User: The target is the ribosomal subunit interface protein from Candidatus Peregrinibacteria.

Target sequence: MLSGTTSPATLPMNIQHFEKGLQYSDRQLMQIARKLGKLATYCKRVKDESSAIRVEAEQRSTKKERDSMKVTVTVELPGKTLRAESRRPNPVEGVDRCIEKLEPQIKRYKEMRMPRQKRTSRSRS

Starting binder: NRERRRELLKMMLKMMKELKKLFEEFLKENGGEASDEKRKEFIEYLESVREVAQHMIETYLERREKRQ

This is the structural model for those sequences.
Amino acid sequence: MLSGTTSPATLPMNIQHFEKGLQYSDRQLMQIARKLGKLATYCKRVKDESSAIRVEAEQRSTKKERDSMKVTVTVELPGKTLRAESRRPNPVEGVDRCIEKLEPQIKRYKEMRMPRQKRTSRSRS
Amino acid sequence: NRERRRELLKMMLKMMKELKKLFEEFLKENGGEASDEKRKEFIEYLESVREVAQHMIETYLERREKRQ
Repeated sequence: MLSGTTSPATLPMNIQHFEKGLQYSDRQLMQIARKLGKLATYCKRVKDESSAIRVEAEQRSTKKERDSMKVTVTVELPGKTLRAESRRPNPVEGVDRCIEKLEPQIKRYKEMRMPRQKRTSRSRS
Repeated sequence: NRERRRELLKMMLKMMKELKKLFEEFLKENGGEASDEKRKEFIEYLESVREVAQHMIETYLERREKRQ
């Protein structure tokens, strides 16, 4: 089969990003992608077809000092939507901070689905 | 859309360099050898990063092209 044709919508993760009042530099784009990819390692359900990660970055109209960038990261998971917001001098730090805030939320989400509450599936494997 | 494809390749090459660096750091932190399971998990992480980066870069380039 030709690459990229197995299934046109076979991306493991649904990523949405929206920028308002800014354009990511190449470096920023790469750094953000790296951090969002790491986010996916915290919870495998992030890769579910119905799941999504949404990153919104907005340049504030202030003079852009240390809080000039508002970043919101939303993680849509089966049965739950997680969200974090930050204000930082640039979008990369903003995403980083949001991910830090999302970590305990993801942990709690995973604990709700941990095996101790899990009905015994027919098998492992 | 030769220009967009060239930019995509350029940005993807930069991303691959970053992924190689991450893998090298992973190996160093694991004493140069990691269990097959740990290596598999880390490779899956790298694939996730690559997929995110490709998606974001493609979307970014599409939006930039539309503004031109």

Expert: All structures and effects here come from comparing computed predictions, not from measurements.

User: What does Met56Arg do in the binder's second helix?

Expert: It is predicted to destabilize the complex severely. Met56 lies against target His17, Leu29, Ile32 and Ala33, with a backbone hydrogen bond to His17, whereas the arginine candidate cannot be placed reliably. This largely nonpolar patch probably resists burying a charge. The starting design remains the running best.

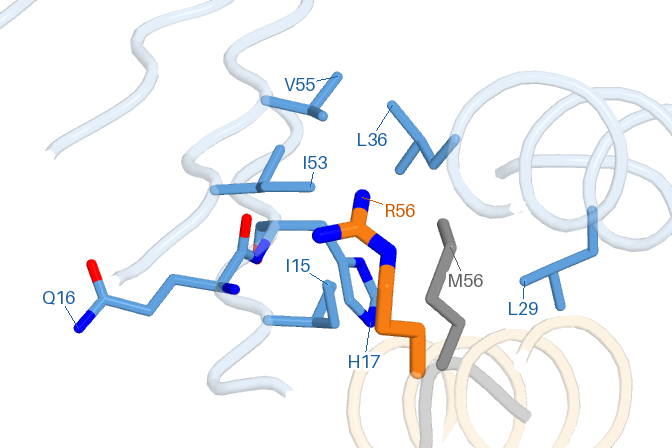
Met56Arg is overlaid on the earlier pose near target His17, Leu29 and Leu36, with the old side chain gray, the new one orange and target residues blue. The close-ups each come from a single predicted structure, whose polar contacts are dashed; some don't hold up in repeat predictions, and the text doesn't count them.

User: What about Met15Trp, in the first helix?

Expert: Predicted binding is about the same, so methionine stays. It touches target Met30, while tryptophan rests on target Arg34. Other contacts come and go, perhaps cancelling out: binder His55, for example, shifts its hydrogen bond from the backbone of target Ile15 to that of Met13.

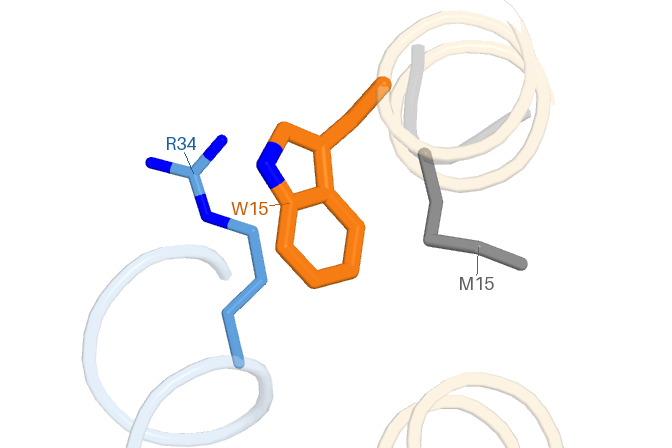
Met15Trp appears beside target Arg34, with the old binder overlaid on the new pose.

User: How does Glu51Asn + Thr59Ser fare?

Expert: This second-helix pair is expected neither to help nor to hurt, and is dropped. Asn51 sits against target Pro12, which glutamate only grazes. Serine, lacking threonine's methyl group, gives up packing against target His17, and binder Met56 loses its hydrogen bond to that residue.

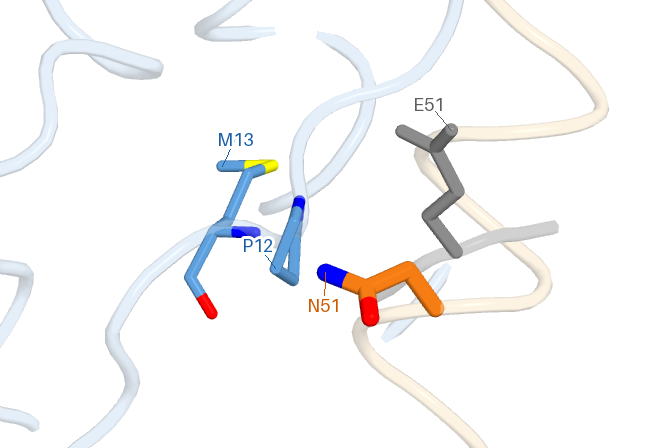
Glu51Asn is shown with target Pro12 and Met13.

User: And Val49His + Glu51Tyr?

Expert: That candidate is a far poorer predicted binder. In the running best, Val49 fits against target Arg34 and Gly37, and Glu51 brushes target Pro12; with both replaced, no dependable arrangement emerges. Glycine lets a helix approach closely, so histidine may be too bulky there, but neither replacement can be blamed alone.

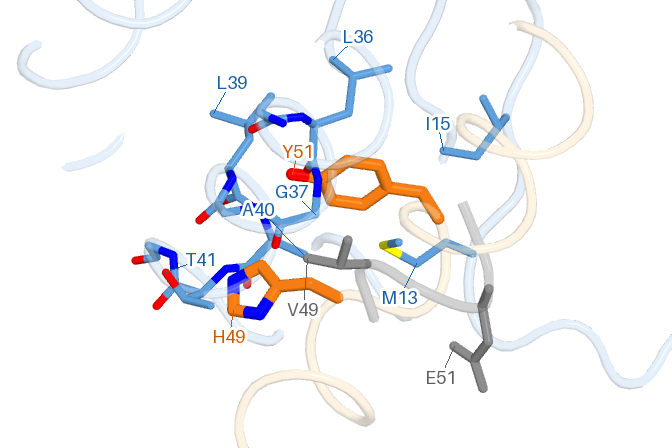
Val49His + Glu51Tyr is overlaid on the earlier pose near target Met13, Gly37 and Lys38.

User: What happens with Arg67His, near the binder's C-terminus?

Expert: Predicted binding hardly moves, and arginine stays. Arg67 only skims target Gln23, and histidine makes no lasting contact, suggesting that this position contributes little. Binder Met56 again loses its hydrogen bond to target His17 without evident cost.

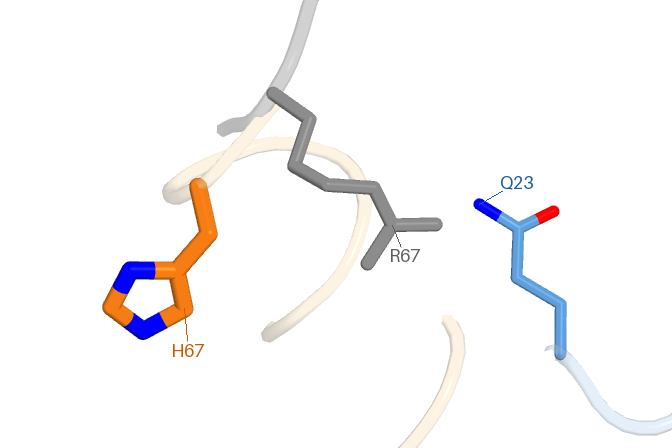
Arg67His is shown with target Gln23.

User: What does Ile57Ala change?

Expert: It leaves predicted stability much as it is and is not kept. Ile57 has no consistent target contact, and alanine lightly touches target Leu29. Binder Leu19 and Val49 now reach target Met30, and binder Tyr60 reaches target Gln23, but the extra contacts bring no net gain.

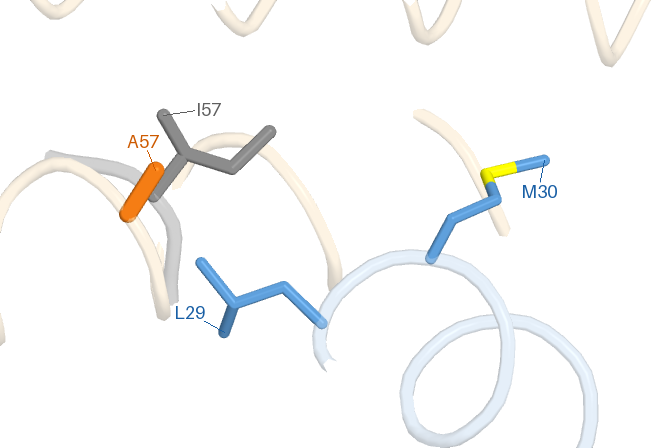
Ile57Ala appears beside target Leu29 and Met30.

User: How about His55Gln, in the second helix?

Expert: It is predicted to boost binding and becomes the running best. Histidine packs against target Ile15 and hydrogen bonds to its backbone. Glutamine keeps both interactions and adds a bond to the backbone of target Met13. Its flexible amide, both donor and acceptor, probably suits this exposed backbone, even though binder Lys14 loses its salt bridge with target Asp26.

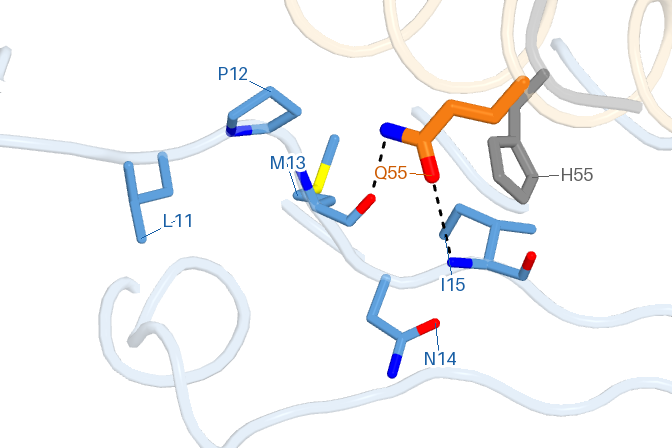
His55Gln is shown along target Met13, Asn14 and Ile15.

User: On that background, what does Leu22Phe + Glu44Met do?

Expert: The pair is expected to hurt and is discarded. On the first helix, Phe22 leans on target Arg34 as leucine does. On the second, Met44 loses glutamate's faint contacts with target Lys44 and Lys47. Removing a negative charge near two lysines may be the cost, though the replacements are not separated. The return of binder Lys14's salt bridge does not make up for it.

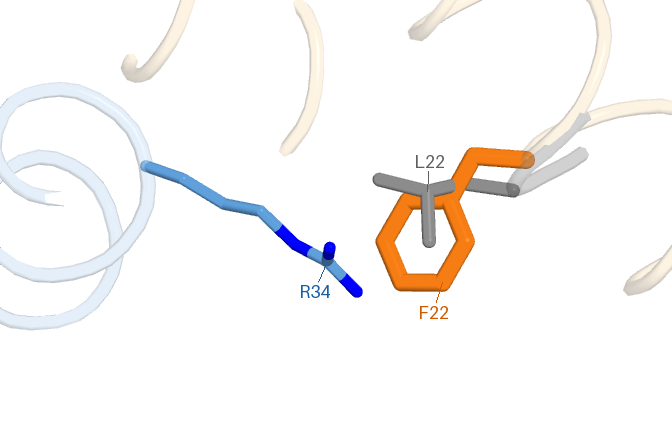
Leu22Phe appears beside target Arg34.

User: And Gln55Asp?

Expert: This replacement is predicted to diminish binding, so glutamine stays. Both hydrogen bonds to the backbone of target Met13 and Ile15 vanish, leaving only glancing contact. Aspartate is shorter and its side chain cannot donate a hydrogen bond, which probably explains the loss.

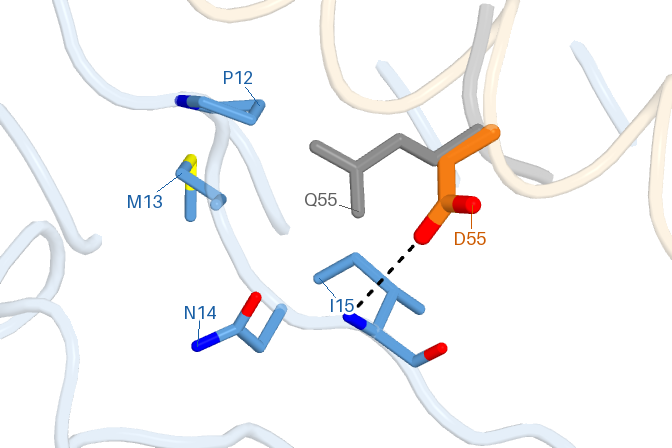
Gln55Asp is shown with target Met13 and Ile15.

User: What comes of Ala53Gln + Met56Phe?

Expert: It is an equally good predicted binder, roughly, and is not adopted. Gln53 presses on target Ala33 and Arg34, where alanine just grazes Ala33. Phe56 retains methionine's packing partners and adds target Leu36 and Val55. The binder shifts, however, trading contacts elsewhere, including losses at target Arg34 and Lys38. The patch seems to accept another large nonpolar side chain, at least alongside Gln53.

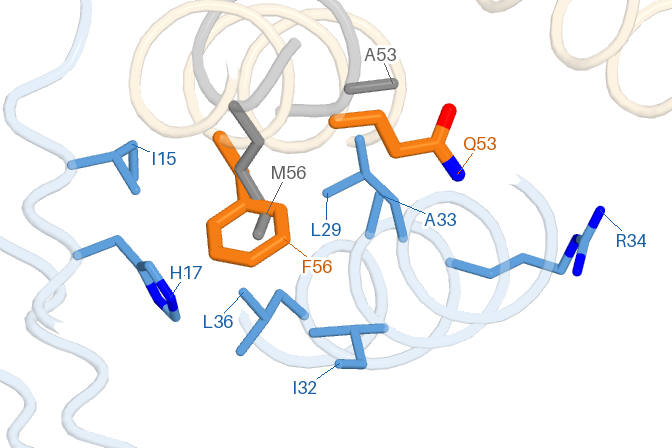
Ala53Gln + Met56Phe appears among target His17, Leu29, Ala33, Arg34 and Leu36.

User: What is the effect of Val52Ala?

Expert: Little change in binding is predicted, and valine is retained. Valine touches target Met13, Ile15, Ala33, Leu36 and Gly37, while alanine reaches only Ala33. A new salt bridge between binder Glu51 and target Lys47 may offset the lost packing.

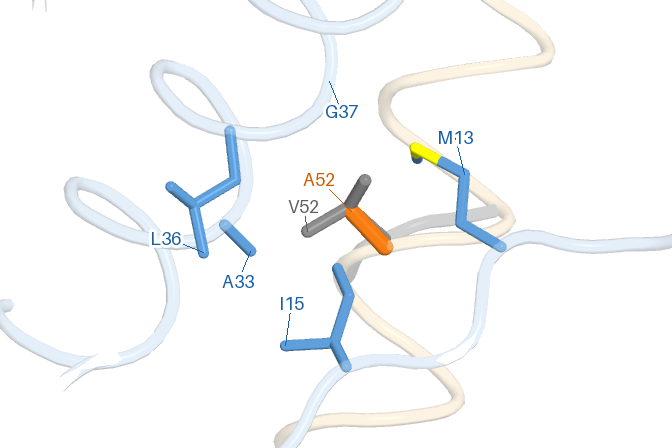
Val52Ala is shown with target Met13, Ile15, Ala33, Leu36 and Gly37.

User: How does Tyr45His do, earlier in the second helix?

Expert: It is predicted to be about neutral, so tyrosine stays. Either ring lies against target Lys38 and Thr41, suggesting that a smaller aromatic can cover this spot. Binder Tyr60 also gains a hydrogen bond to the backbone of target Tyr24.

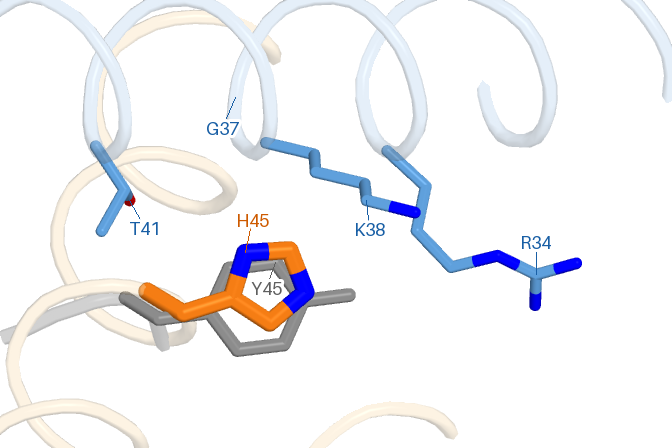
Tyr45His appears beside target Lys38 and Thr41.

User: What does Met56Arg do with Gln55 in place?

Expert: Again it is expected to hurt badly. Methionine nestles among target Ile15, His17, Leu29, Ile32 and Ala33, and with arginine no trustworthy binding mode is found. Seeing this on two backgrounds strengthens the inference that the patch needs a nonpolar partner.

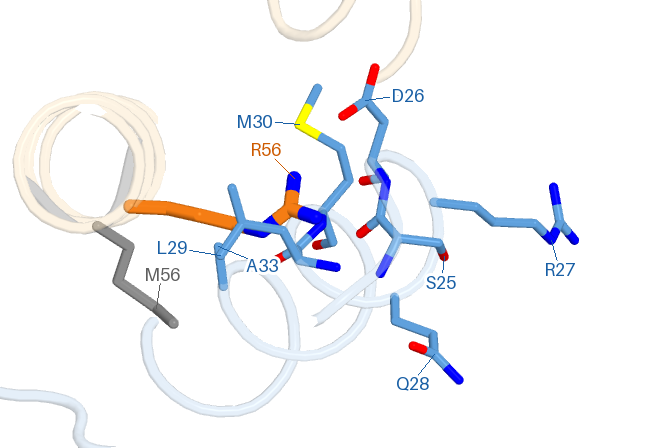
Met56Arg is overlaid on the earlier pose, with target Asp26, Leu29, Met30 and Ala33 drawn.

User: And Met11Leu, in the first helix?

Expert: It is predicted to stabilize the complex and is carried forward. Methionine contacts target Asp26, and leucine adds target Met30, plausibly a good partner for its branched nonpolar side chain. Packing also rearranges elsewhere: binder Ala53 takes over from Val52 against target Ala33, and binder Gln55 settles onto target Pro12 and Met13. The benefit may therefore not be purely local.

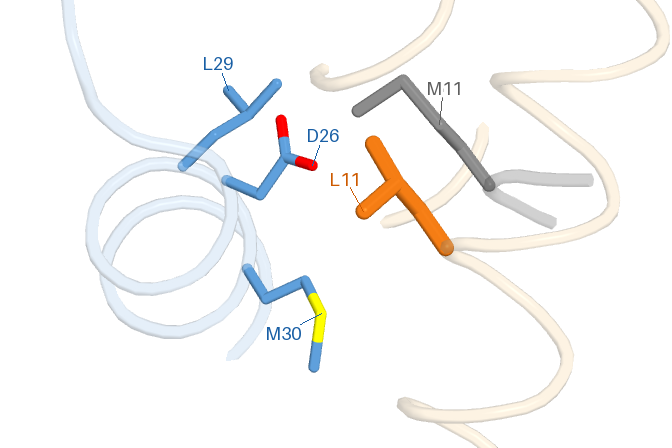
Met11Leu is shown with target Asp26, Leu29 and Met30.

User: What about Leu19Lys + Val52Phe?

Expert: Together they are predicted to diminish binding sharply. In the running best, Leu19 skims target Arg34 and Val52 fits against target Met13, Gly37 and Ala40; the candidate's placement is too uncertain to assign contacts. Lysine may repel the arginine, or phenylalanine may overfill a tight space, and the two cannot be disentangled.

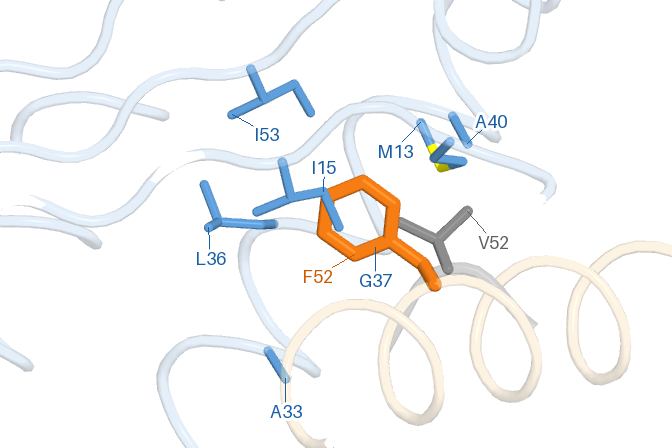
Val52Phe appears among target Met13, Gly37 and Ala40.

User: What does Glu51Pro do?

Expert: Predicted binding stays about level, and glutamate remains. Proline exchanges the salt bridge with target Lys47 for slight contact with target Leu11 and Lys47. Binder Glu18, Ser48 and Gln55 each lose a polar interaction, while binder Val52 gains packing against Lys47. Proline also tends to strain helices, and the contacts do not explain this tolerance.

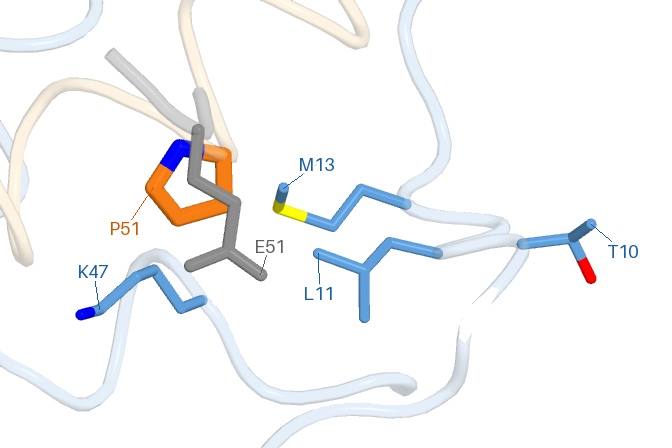
Glu51Pro is shown with target Leu11, Met13 and Lys47.

User: How does Leu9Glu + Glu37Lys fare?

Expert: This candidate is a better predicted binder and becomes the running best. Neither position 9 on the first helix nor 37 on the second holds a target contact before or after, so contacts offer no explanation. An effect on the binder's own fold or charge distribution is possible, and neither replacement can take sole credit.

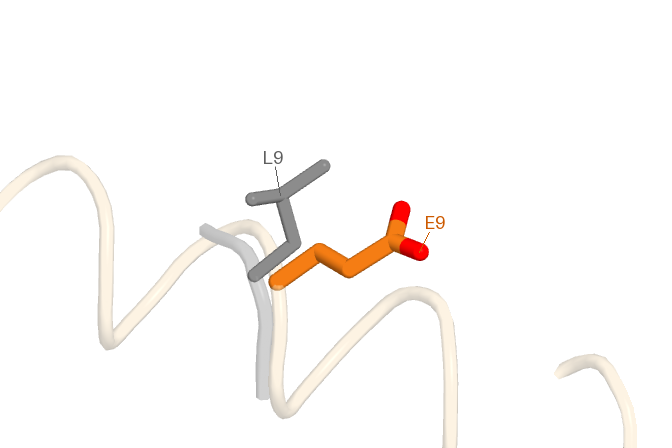
Leu9Glu is shown with no target residue near enough to draw.

User: And Tyr45Trp?

Expert: It is predicted to destabilize the complex greatly, so tyrosine stays. Tryptophan still lies against target Lys38 and Thr41 and even adds a hydrogen bond to Thr41, so the contacts do not account for the drop. Since histidine is tolerated on an earlier background, the larger double ring may be a poor fit.

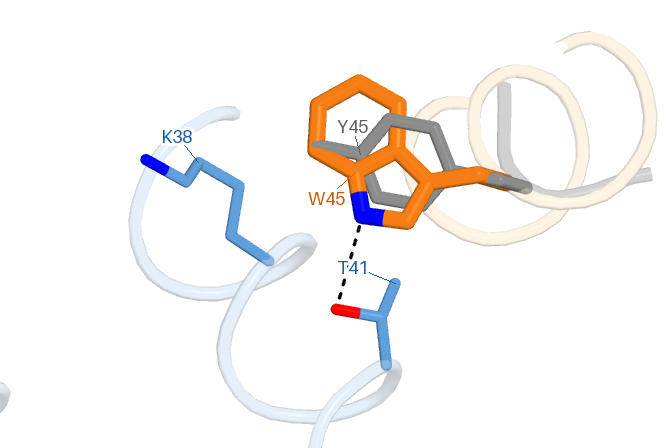
Tyr45Trp appears beside target Lys38 and Thr41.

User: Which design is best overall?

Expert: The one carrying Leu9Glu + Met11Leu + Glu37Lys + His55Gln, a far better predicted binder than the start.

Its sequence: NRERRRELEKLMLKMMKELKKLFEEFLKENGGEASDKKRKEFIEYLESVREVAQQMIETYLERREKRQ

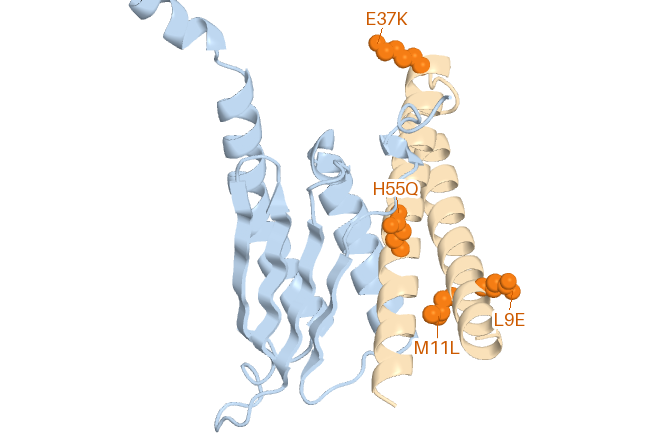
The whole final complex has the target in pale blue, the binder in pale orange and side chains differing from the start as orange spheres.

User: What does this target want from a binder?

Expert: The predictions favor a nonpolar center bordered by polar contacts, mostly from the binder's second helix. Position 56 suits a large hydrophobic side chain, with methionine finally resting on target Ile15, Ala33 and Leu36. Compact valines at 49 and 52 flank target Gly37, with alanine tolerated at 52, and tyrosine or histidine at 45 covers target Lys38 and Thr41. On the first helix, leucine is favored at 11, against target Met30.

At the border, glutamine is preferred at 55 for bonding to the target's backbone. The final model also has salt bridges from binder Glu18, Glu51 and Arg63 to target Arg34, Lys47 and Glu19, respectively, though the first two appear dispensable.

The predictions argue against arginine at 56, aspartate at 55 and tryptophan at 45. More tentatively, since the evidence comes from paired replacements, they discourage bulky rings at 49 and 52.